Designing a minibinder against a RelE/ParE family toxin

The target is a type II toxin-antitoxin system RelE/ParE family toxin from Actinomycetes.

Target sequence: MTERARIHRQWRWWSAPKTGRRIAREEFEALPLHGRAALAEAIHRWTKGQALPHEVKALADSGGLFELRVQVGHDPFRAVFFKDTTVHSVCVLAVYMNQQKLPKADKDLAIRRMRQWKGAGR

Starting binder sequence: MSEEEELIDQIKLLYYRILGKLHKLMTSERFKRMSRRTRRFYRRVRRILRKEYYKFKKKNKGR

Predicted complex (target, then binder):
Amino acid sequence: MTERARIHRQWRWWSAPKTGRRIAREEFEALPLHGRAALAEAIHRWTKGQALPHEVKALADSGGLFELRVQVGHDPFRAVFFKDTTVHSVCVLAVYMNQQKLPKADKDLAIRRMRQWKGAGR
Amino acid sequence: MSEEEELIDQIKLLYYRILGKLHKLMTSERFKRMSRRTRRFYRRVRRILRKEYYKFKKKNKGR
Repeated sequence: MTERARIHRQWRWWSAPKTGRRIAREEFEALPLHGRAALAEAIHRWTKGQALPHEVKALADSGGLFELRVQVGHDPFRAVFFKDTTVHSVCVLAVYMNQQKLPKADKDLAIRRMRQWKGAGR
Repeated sequence: MSEEEELIDQIKLLYYRILGKLHKLMTSERFKRMSRRTRRFYRRVRRILRKEYYKFKKKNKGR
């Protein structure tokens, strides 16, 4: 397998452990079209190893979470994810923000979801 | 997560990207300056893409 194939990270949506329900996808799909479109473009770039400058930022004190960051006009959107394997990224949260900084409650939720995913062996 | 489920998710993301680009075009100042015939064409394209996405979602319900 070539090095380029290992850079192209497949995007997965976090699933609740008991039900398999893809809650993060539901959060993403509830976003307005302009947010979904902008994040989908950023996701596409990320999976190709071609994220734009400032598009991806490590989330401090999270144990491995990153923010995929987009802005459309005055509307900031975030997809919070972690690198689960060399070929997969798992999105644990998608939000439409009314402020520039991710709220603590959303950060804590994202951390809990990441831990649940890792604890379930998935 | 099966390979089929991953492919379905990728196709959904592609639809959002295409619909988003179309939306951006159709709300632009450039679009306002296009002919009535051209604007009608883009509205038809949007209708077709929305219909195909709905059919795709229905076929893959629960995935």

All structures and changes in binding described here are computed predictions, and none has been confirmed by measurement.

Trial 1. In this binder, Arg17Leu is predicted to reduce binding sharply. Arg17, in the binder's first helix, lies against the target's helical residues Ala40, Glu41 and His44, forming a salt bridge with Glu41 and a hydrogen bond with His44. Leucine can make neither bond, which may be why the variant cannot be placed reliably on the target. The starting design remains the template, meaning the best design so far, on which each trial builds.

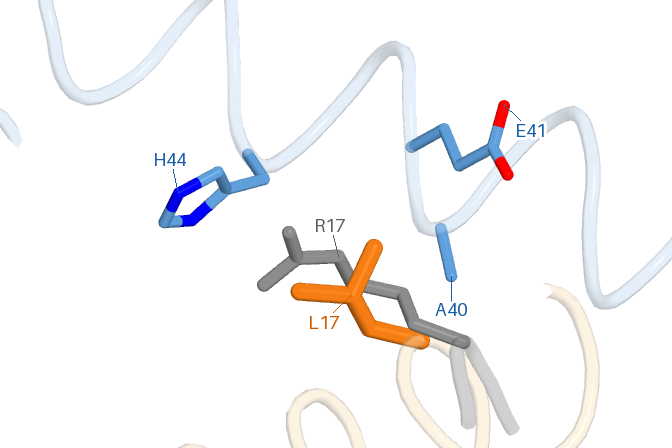
Arg17Leu beside target Ala40, Glu41 and His44, with the old side chain in gray, the new one in orange and target residues in blue. Throughout, dashed lines are the polar contacts of just the one model drawn; a bond that most other predictions lack is treated as absent in the text.

Trial 2. The replacement is Lys21Arg, and the predicted verdict is stabilizing for binding. Both side chains reach from the first helix to form a salt bridge with target Glu41. Arginine's broad guanidinium group may pair better with that carboxylate, and binder Leu19 also comes to rest against target Leu33. Arg21 joins the template.

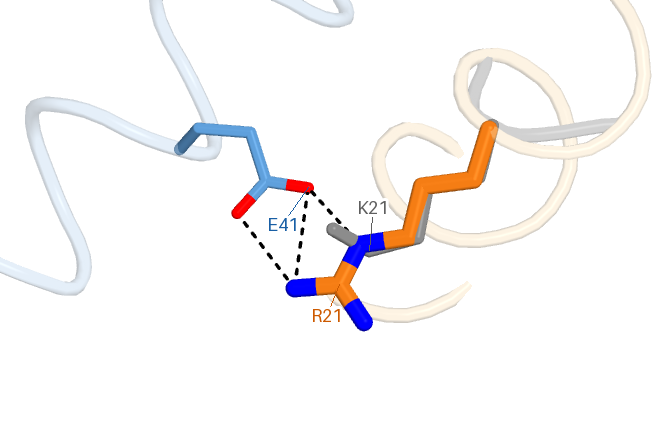
Lys21Arg beside target Glu41.

Trial 3. The Asp9Glu variant is predicted to bind the target worse. Asp9, in the first helix, forms salt bridges with target Arg22 and Arg25. The longer glutamate keeps both, lies against Arg25 and Trp13, and hydrogen-bonds to Trp13, while binder Leu19 loses touch with target Leu33. These contacts do not readily explain the decline. Asp9 stays.

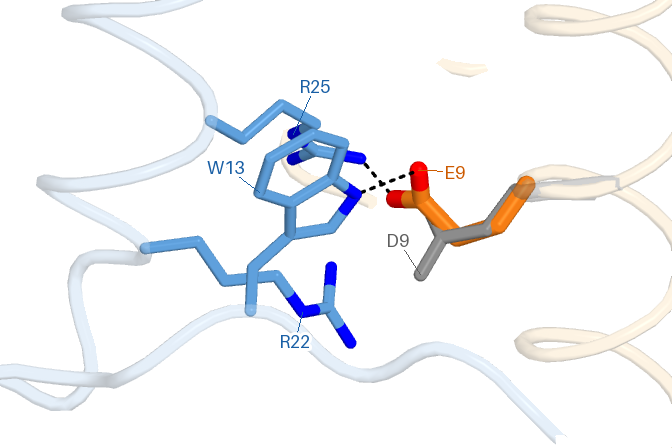
Asp9Glu among target Trp13, Arg22 and Arg25.

Trial 4. Carrying Arg17Ser, the binder is expected to attach much less firmly. Serine is polar, but probably too short to replace arginine's reach across target Ala40, Glu41 and His44, and again no dependable binding arrangement emerges. With both a hydrophobic and a small polar substitute faring badly, the position seems to need length and polarity together. Arg17 stays.

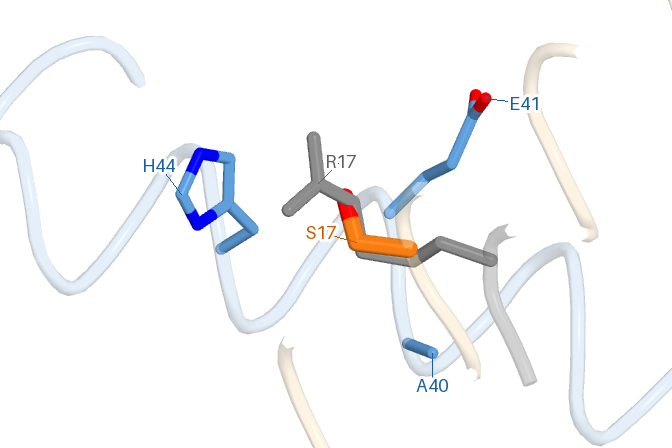
Arg17Ser with target Ala40, Glu41 and His44.

Trial 5. The Glu5Lys variant is predicted to be no different from the template in binding. Either side chain, near the start of the first helix, only grazes target Arg22, which may be why reversing the charge matters little. Binder Leu19 again leaves target Leu33, this time at no evident cost, so that contact looks dispensable. Glu5 is kept.

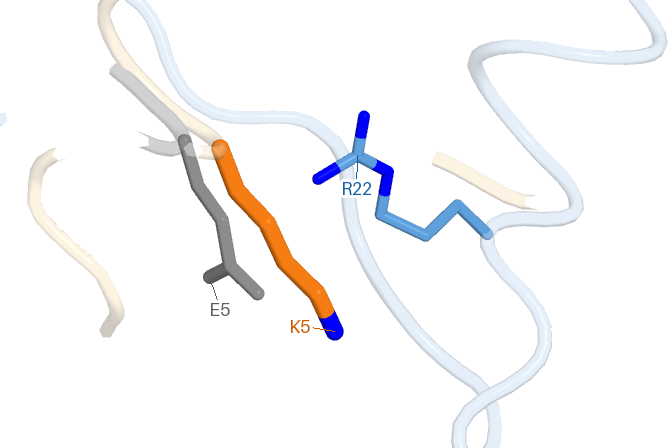
Glu5Lys near target Arg22.

Trial 6. In this binder, Arg63Val leaves predicted binding about the same. Arg63 ends the chain in a loop and makes a backbone hydrogen bond with target Arg25, whereas valine merely brushes Arg22 and Arg25. A bond at a presumably mobile chain end seems to contribute little. The template is unchanged.

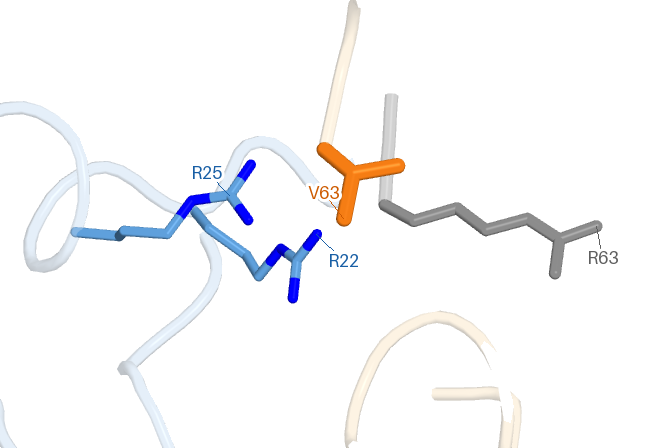
Arg63Val near target Arg22 and Arg25.

Trial 7. The replacements are Gly20Val and Arg63Leu, and the computed verdict is strongly destabilizing for binding. Gly20, in the first helix, lightly touches target Ala37, and valine presses against it. Leu63 keeps the backbone hydrogen bond with target Arg25, and binder Tyr16 gains contact with target Glu29. Since position 63 has tolerated a hydrophobic residue, crowding by the branched Val20 is the likelier cause, though it is not tested alone. Neither replacement is kept.

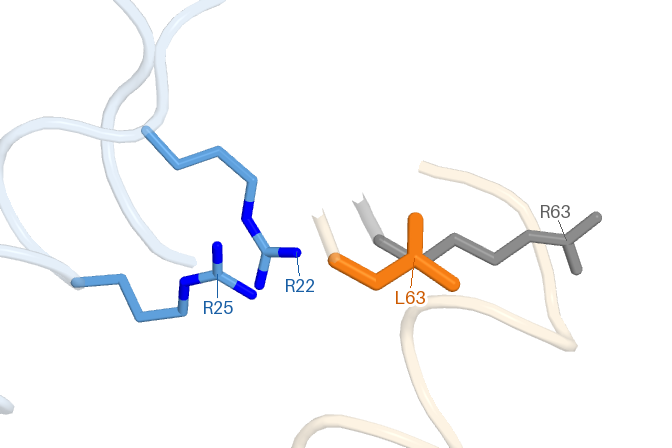
Arg63Leu near target Arg22 and Arg25.

Trial 8. The Lys12Glu variant is predicted to bind the target better. Lys12, in the first helix, holds a positive charge near target Arg25, and glutamate turns that repulsion into a salt bridge, although it now sits near the negative target Glu29. Binder Glu5 also settles against target Arg22, and Lys57, in the binder's third helix, pairs with Glu29. Arg25 loses its bonds with binder Asp9 and Arg63, but the better charge match apparently outweighs this. Glu12 enters the template.

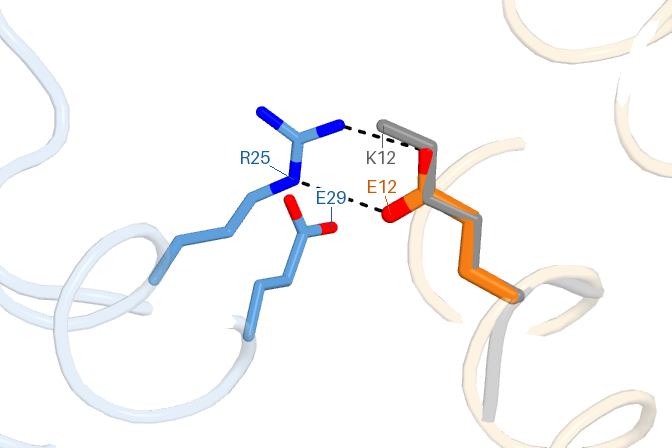
Lys12Glu with target Arg25 and Glu29.

Trial 9. Carrying Asp9Ser and Tyr16Arg, the binder is expected to attach far less firmly. In the template's first helix, Asp9 forms a salt bridge with target Arg22, and the Tyr16 ring rests against target Phe28 and Arg36. The variant has no trustworthy position on the target. Serine gives up the charge, while arginine removes the ring and could repel Arg36, so either or both may be responsible. Both are discarded.

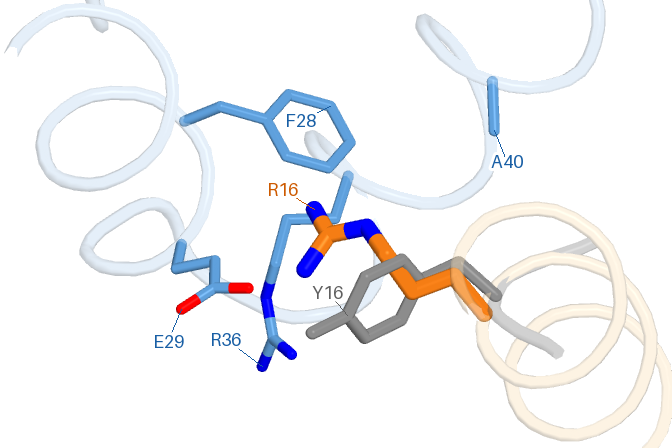
Tyr16Arg, with the variant laid onto the earlier design's pose, beside target Phe28, Glu29, Arg36 and Ala40.

Trial 10. The variant with Met1Gln and His23Glu is predicted to be a stronger binder than the template. At the loop that opens the binder, glutamine lies against Arg12 in a target strand, just as methionine does. Position 23, in the first helix, has no lasting contact with the target before or after. The contacts thus leave the gain unexplained, and neither replacement can be credited alone. Both are carried forward.

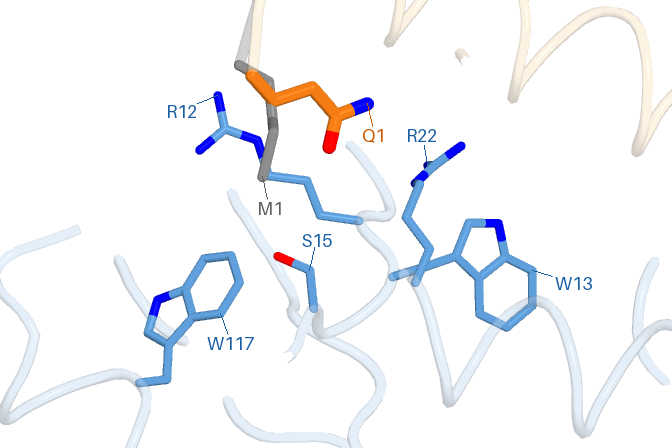
Met1Gln with target Arg12, Trp13, Ser15, Arg22 and Trp117.

Trial 11. In this updated binder, Arg63Val again does not appreciably alter predicted binding. The terminal arginine now makes its backbone hydrogen bond with Arg22, in a target loop, and valine only skims that residue. The shift of partner between templates suggests a loosely held tail. Arg63 remains.

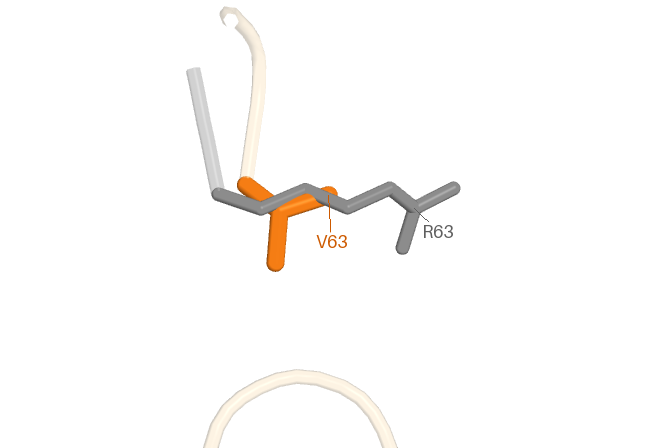
Arg63Val, with no target residue close enough to be drawn.

Trial 12. The replacement is Arg63Gln, and the predicted verdict is neutral for binding. Glutamine, like valine, trades the backbone hydrogen bond with target Arg22 for a glancing touch. Charged, polar and hydrophobic side chains appear about equally acceptable at this chain end. The template stands.

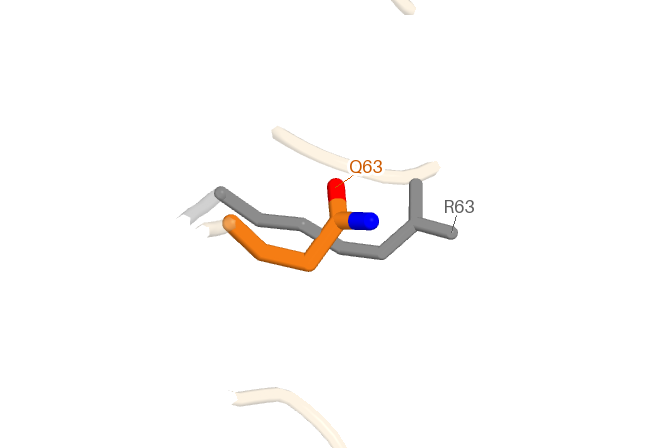
Arg63Gln, with no target residue near enough to appear.

Trial 13. The variant with Gln1Glu, Glu5Asp, Arg21Met and Arg63Lys is predicted to bind the target worse. Glu1 no longer rests on target Arg12, the shorter Asp5 gives up glutamate's contact and salt bridge with target Arg22, and Lys63 loses the backbone bond to Arg22. The uncharged Met21 only grazes target Glu41, where arginine forms a salt bridge. Losing that charge pair is a plausible cause, but the effects cannot be separated. None is kept.

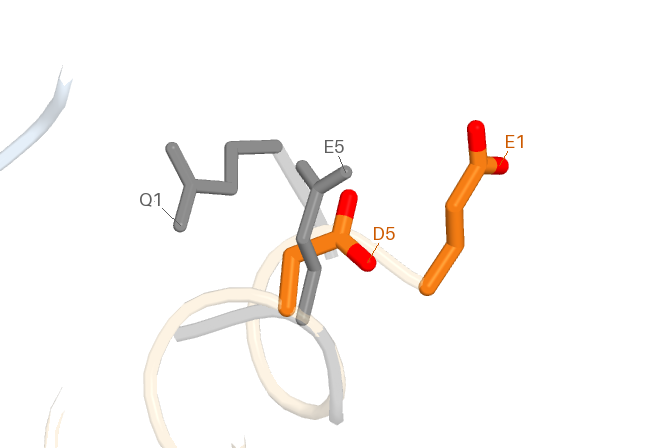
Gln1Glu and Glu5Asp, with the old binder laid onto the new pose and no target residue close enough to be drawn.

Trial 14. Carrying Gln1Glu, Arg17Gln, Leu19Tyr and Tyr53Phe, the binder is expected to attach less firmly. Gln17 still touches and hydrogen-bonds to target His44 but lets go of Ala40 and Glu41. Glu1 again leaves target Arg12, Tyr19 touches target Leu33 as leucine does, and Phe53, in the third helix, loses a faint contact with target Glu29. Binder Leu13, Tyr16 and Lys24 gain contacts with target Trp11, Leu33 and Glu41 respectively, the last a salt bridge. A long polar glutamine may partly stand in for Arg17, which would fit the milder decline than with leucine or serine, but the other replacements blur the comparison. The template is retained.

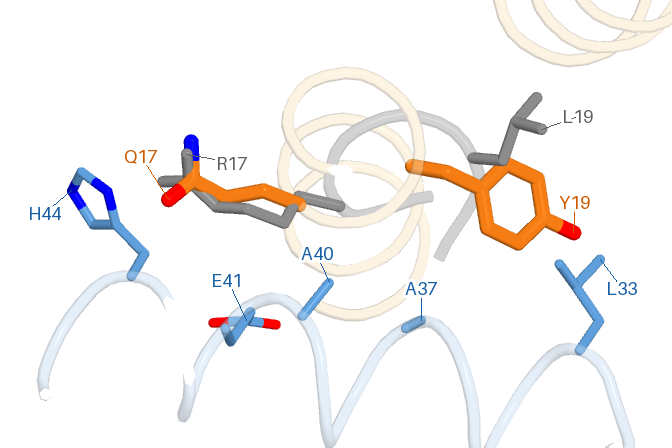
Arg17Gln and Leu19Tyr with target Leu33, Ala37, Ala40, Glu41 and His44.

Trial 15. The variant with Gln10Lys, Leu19Ala, Leu22Ile and Arg63Val is predicted to be a stronger binder than the template. In the first helix, Lys10 hydrogen-bonds to the target's own Gln10, a strand residue, where the binder's glutamine has no lasting partner. Ala19 retains only a slight touch of leucine's contact with target Leu33, and position 22 stays clear of the target. The backbone bond at position 63 moves from target Arg22 to Arg25. Arg63Val is neutral alone, and the new Lys10 bond may help, but no trial isolates it. All four enter the template.

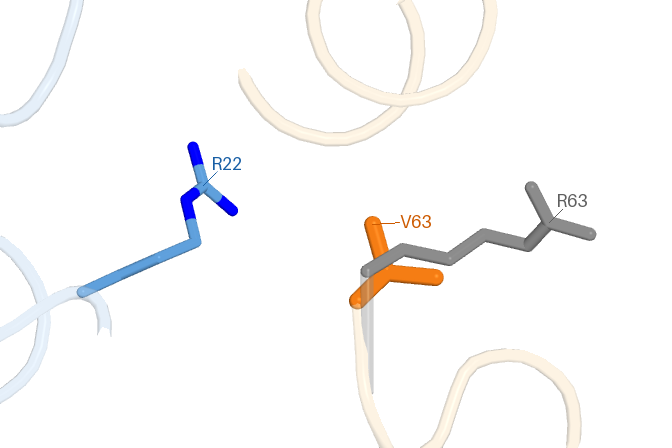
Arg63Val near target Arg22.

Trial 16. In this binder, Leu13Met leaves predicted binding essentially unchanged. Leu13, in the first helix, nestles against the hydrophobic target residues Phe28, Ala40 and Ile43. Methionine covers the same patch and also reaches target Trp13, while binder Gln1 and Val63 gain hydrogen bonds with target Arg12 and Arg22, the latter through the backbone. Either nonpolar side chain seems to fill the site adequately. Leu13 stays.

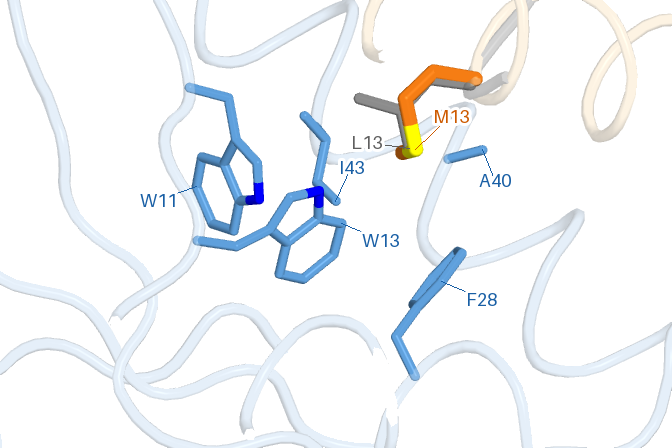
Leu13Met among target Trp11, Trp13, Phe28, Ala40 and Ile43.

Trial 17. The replacement is Glu6Asp, and the computed verdict is neutral for binding. Both acids lie against target Gln10 from the first helix, and aspartate adds a salt bridge with target Arg12. Binder Gln1 and Val63 gain backbone hydrogen bonds with target Arg12 and Arg22, but binder Glu5 leaves Arg22 and Tyr16 loses its hydrogen bond with target Glu29. Gains and losses may roughly cancel. Glu6 is kept.

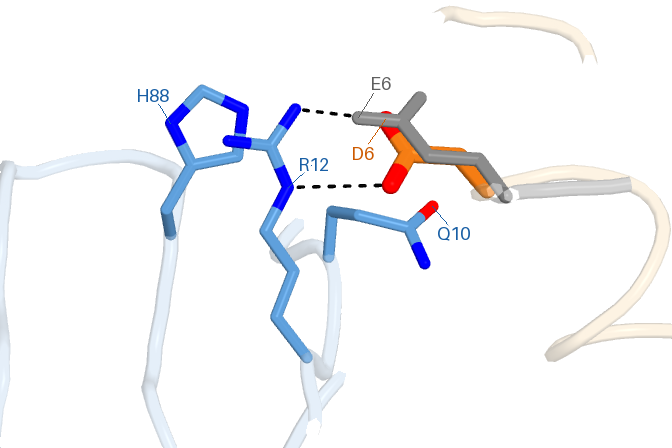
Glu6Asp with target Gln10, Arg12 and His88.

The best design overall is the one from trial 15, which carries Met1Gln, Gln10Lys, Lys12Glu, Leu19Ala, Lys21Arg, Leu22Ile, His23Glu and Arg63Val. It is predicted to bind far better than the starting design, and its interface is modelled with confidence.

Final binder sequence: QSEEEELIDKIELLYYRIAGRIEKLMTSERFKRMSRRTRRFYRRVRRILRKEYYKFKKKNKGV

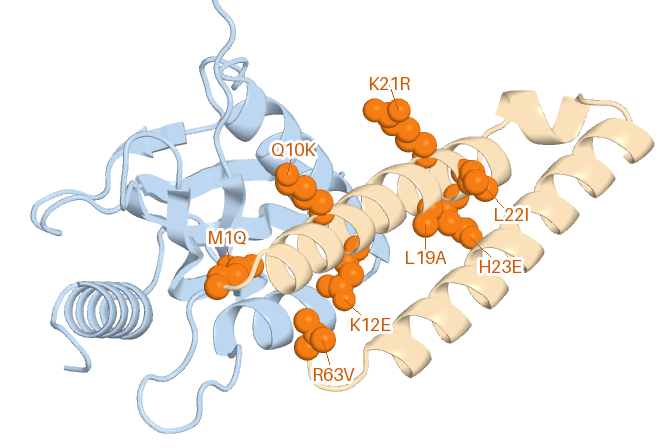
The whole final complex, with the target in pale blue, the binder in pale orange and side chains that differ from the start as orange spheres.

For this target, the predictions favor a binder whose first helix carries a nonpolar center flanked by matched charges. At the center, binder position 13 takes leucine or methionine against target Phe28, Ala40 and Ile43, while the ring of binder Tyr16 lies on target Phe28 and Arg36 and its hydroxyl can bond to Glu29. On one side, the predictions favor arginine at binder positions 17 and 21, both pairing with target Glu41 and the former also bonding to His44. On the other, they favor acids, with binder Asp9 facing target Arg22 and binder Glu12 facing target Arg25. Binder Lys10 and Lys57 add polar links to target Gln10 and Glu29, though their separate worth is untested.

The predictions argue against leucine or serine at binder position 17, lysine at 12 and the longer acid at 9. With less certainty, since the evidence comes from combined replacements, they also argue against enlarging binder Gly20, replacing the Tyr16 ring with arginine or removing the charge at 21. Binder position 63 is tolerant, and 5 and 6 each accept the one substitute tried alone. Extra contacts do not by themselves bring better predicted binding.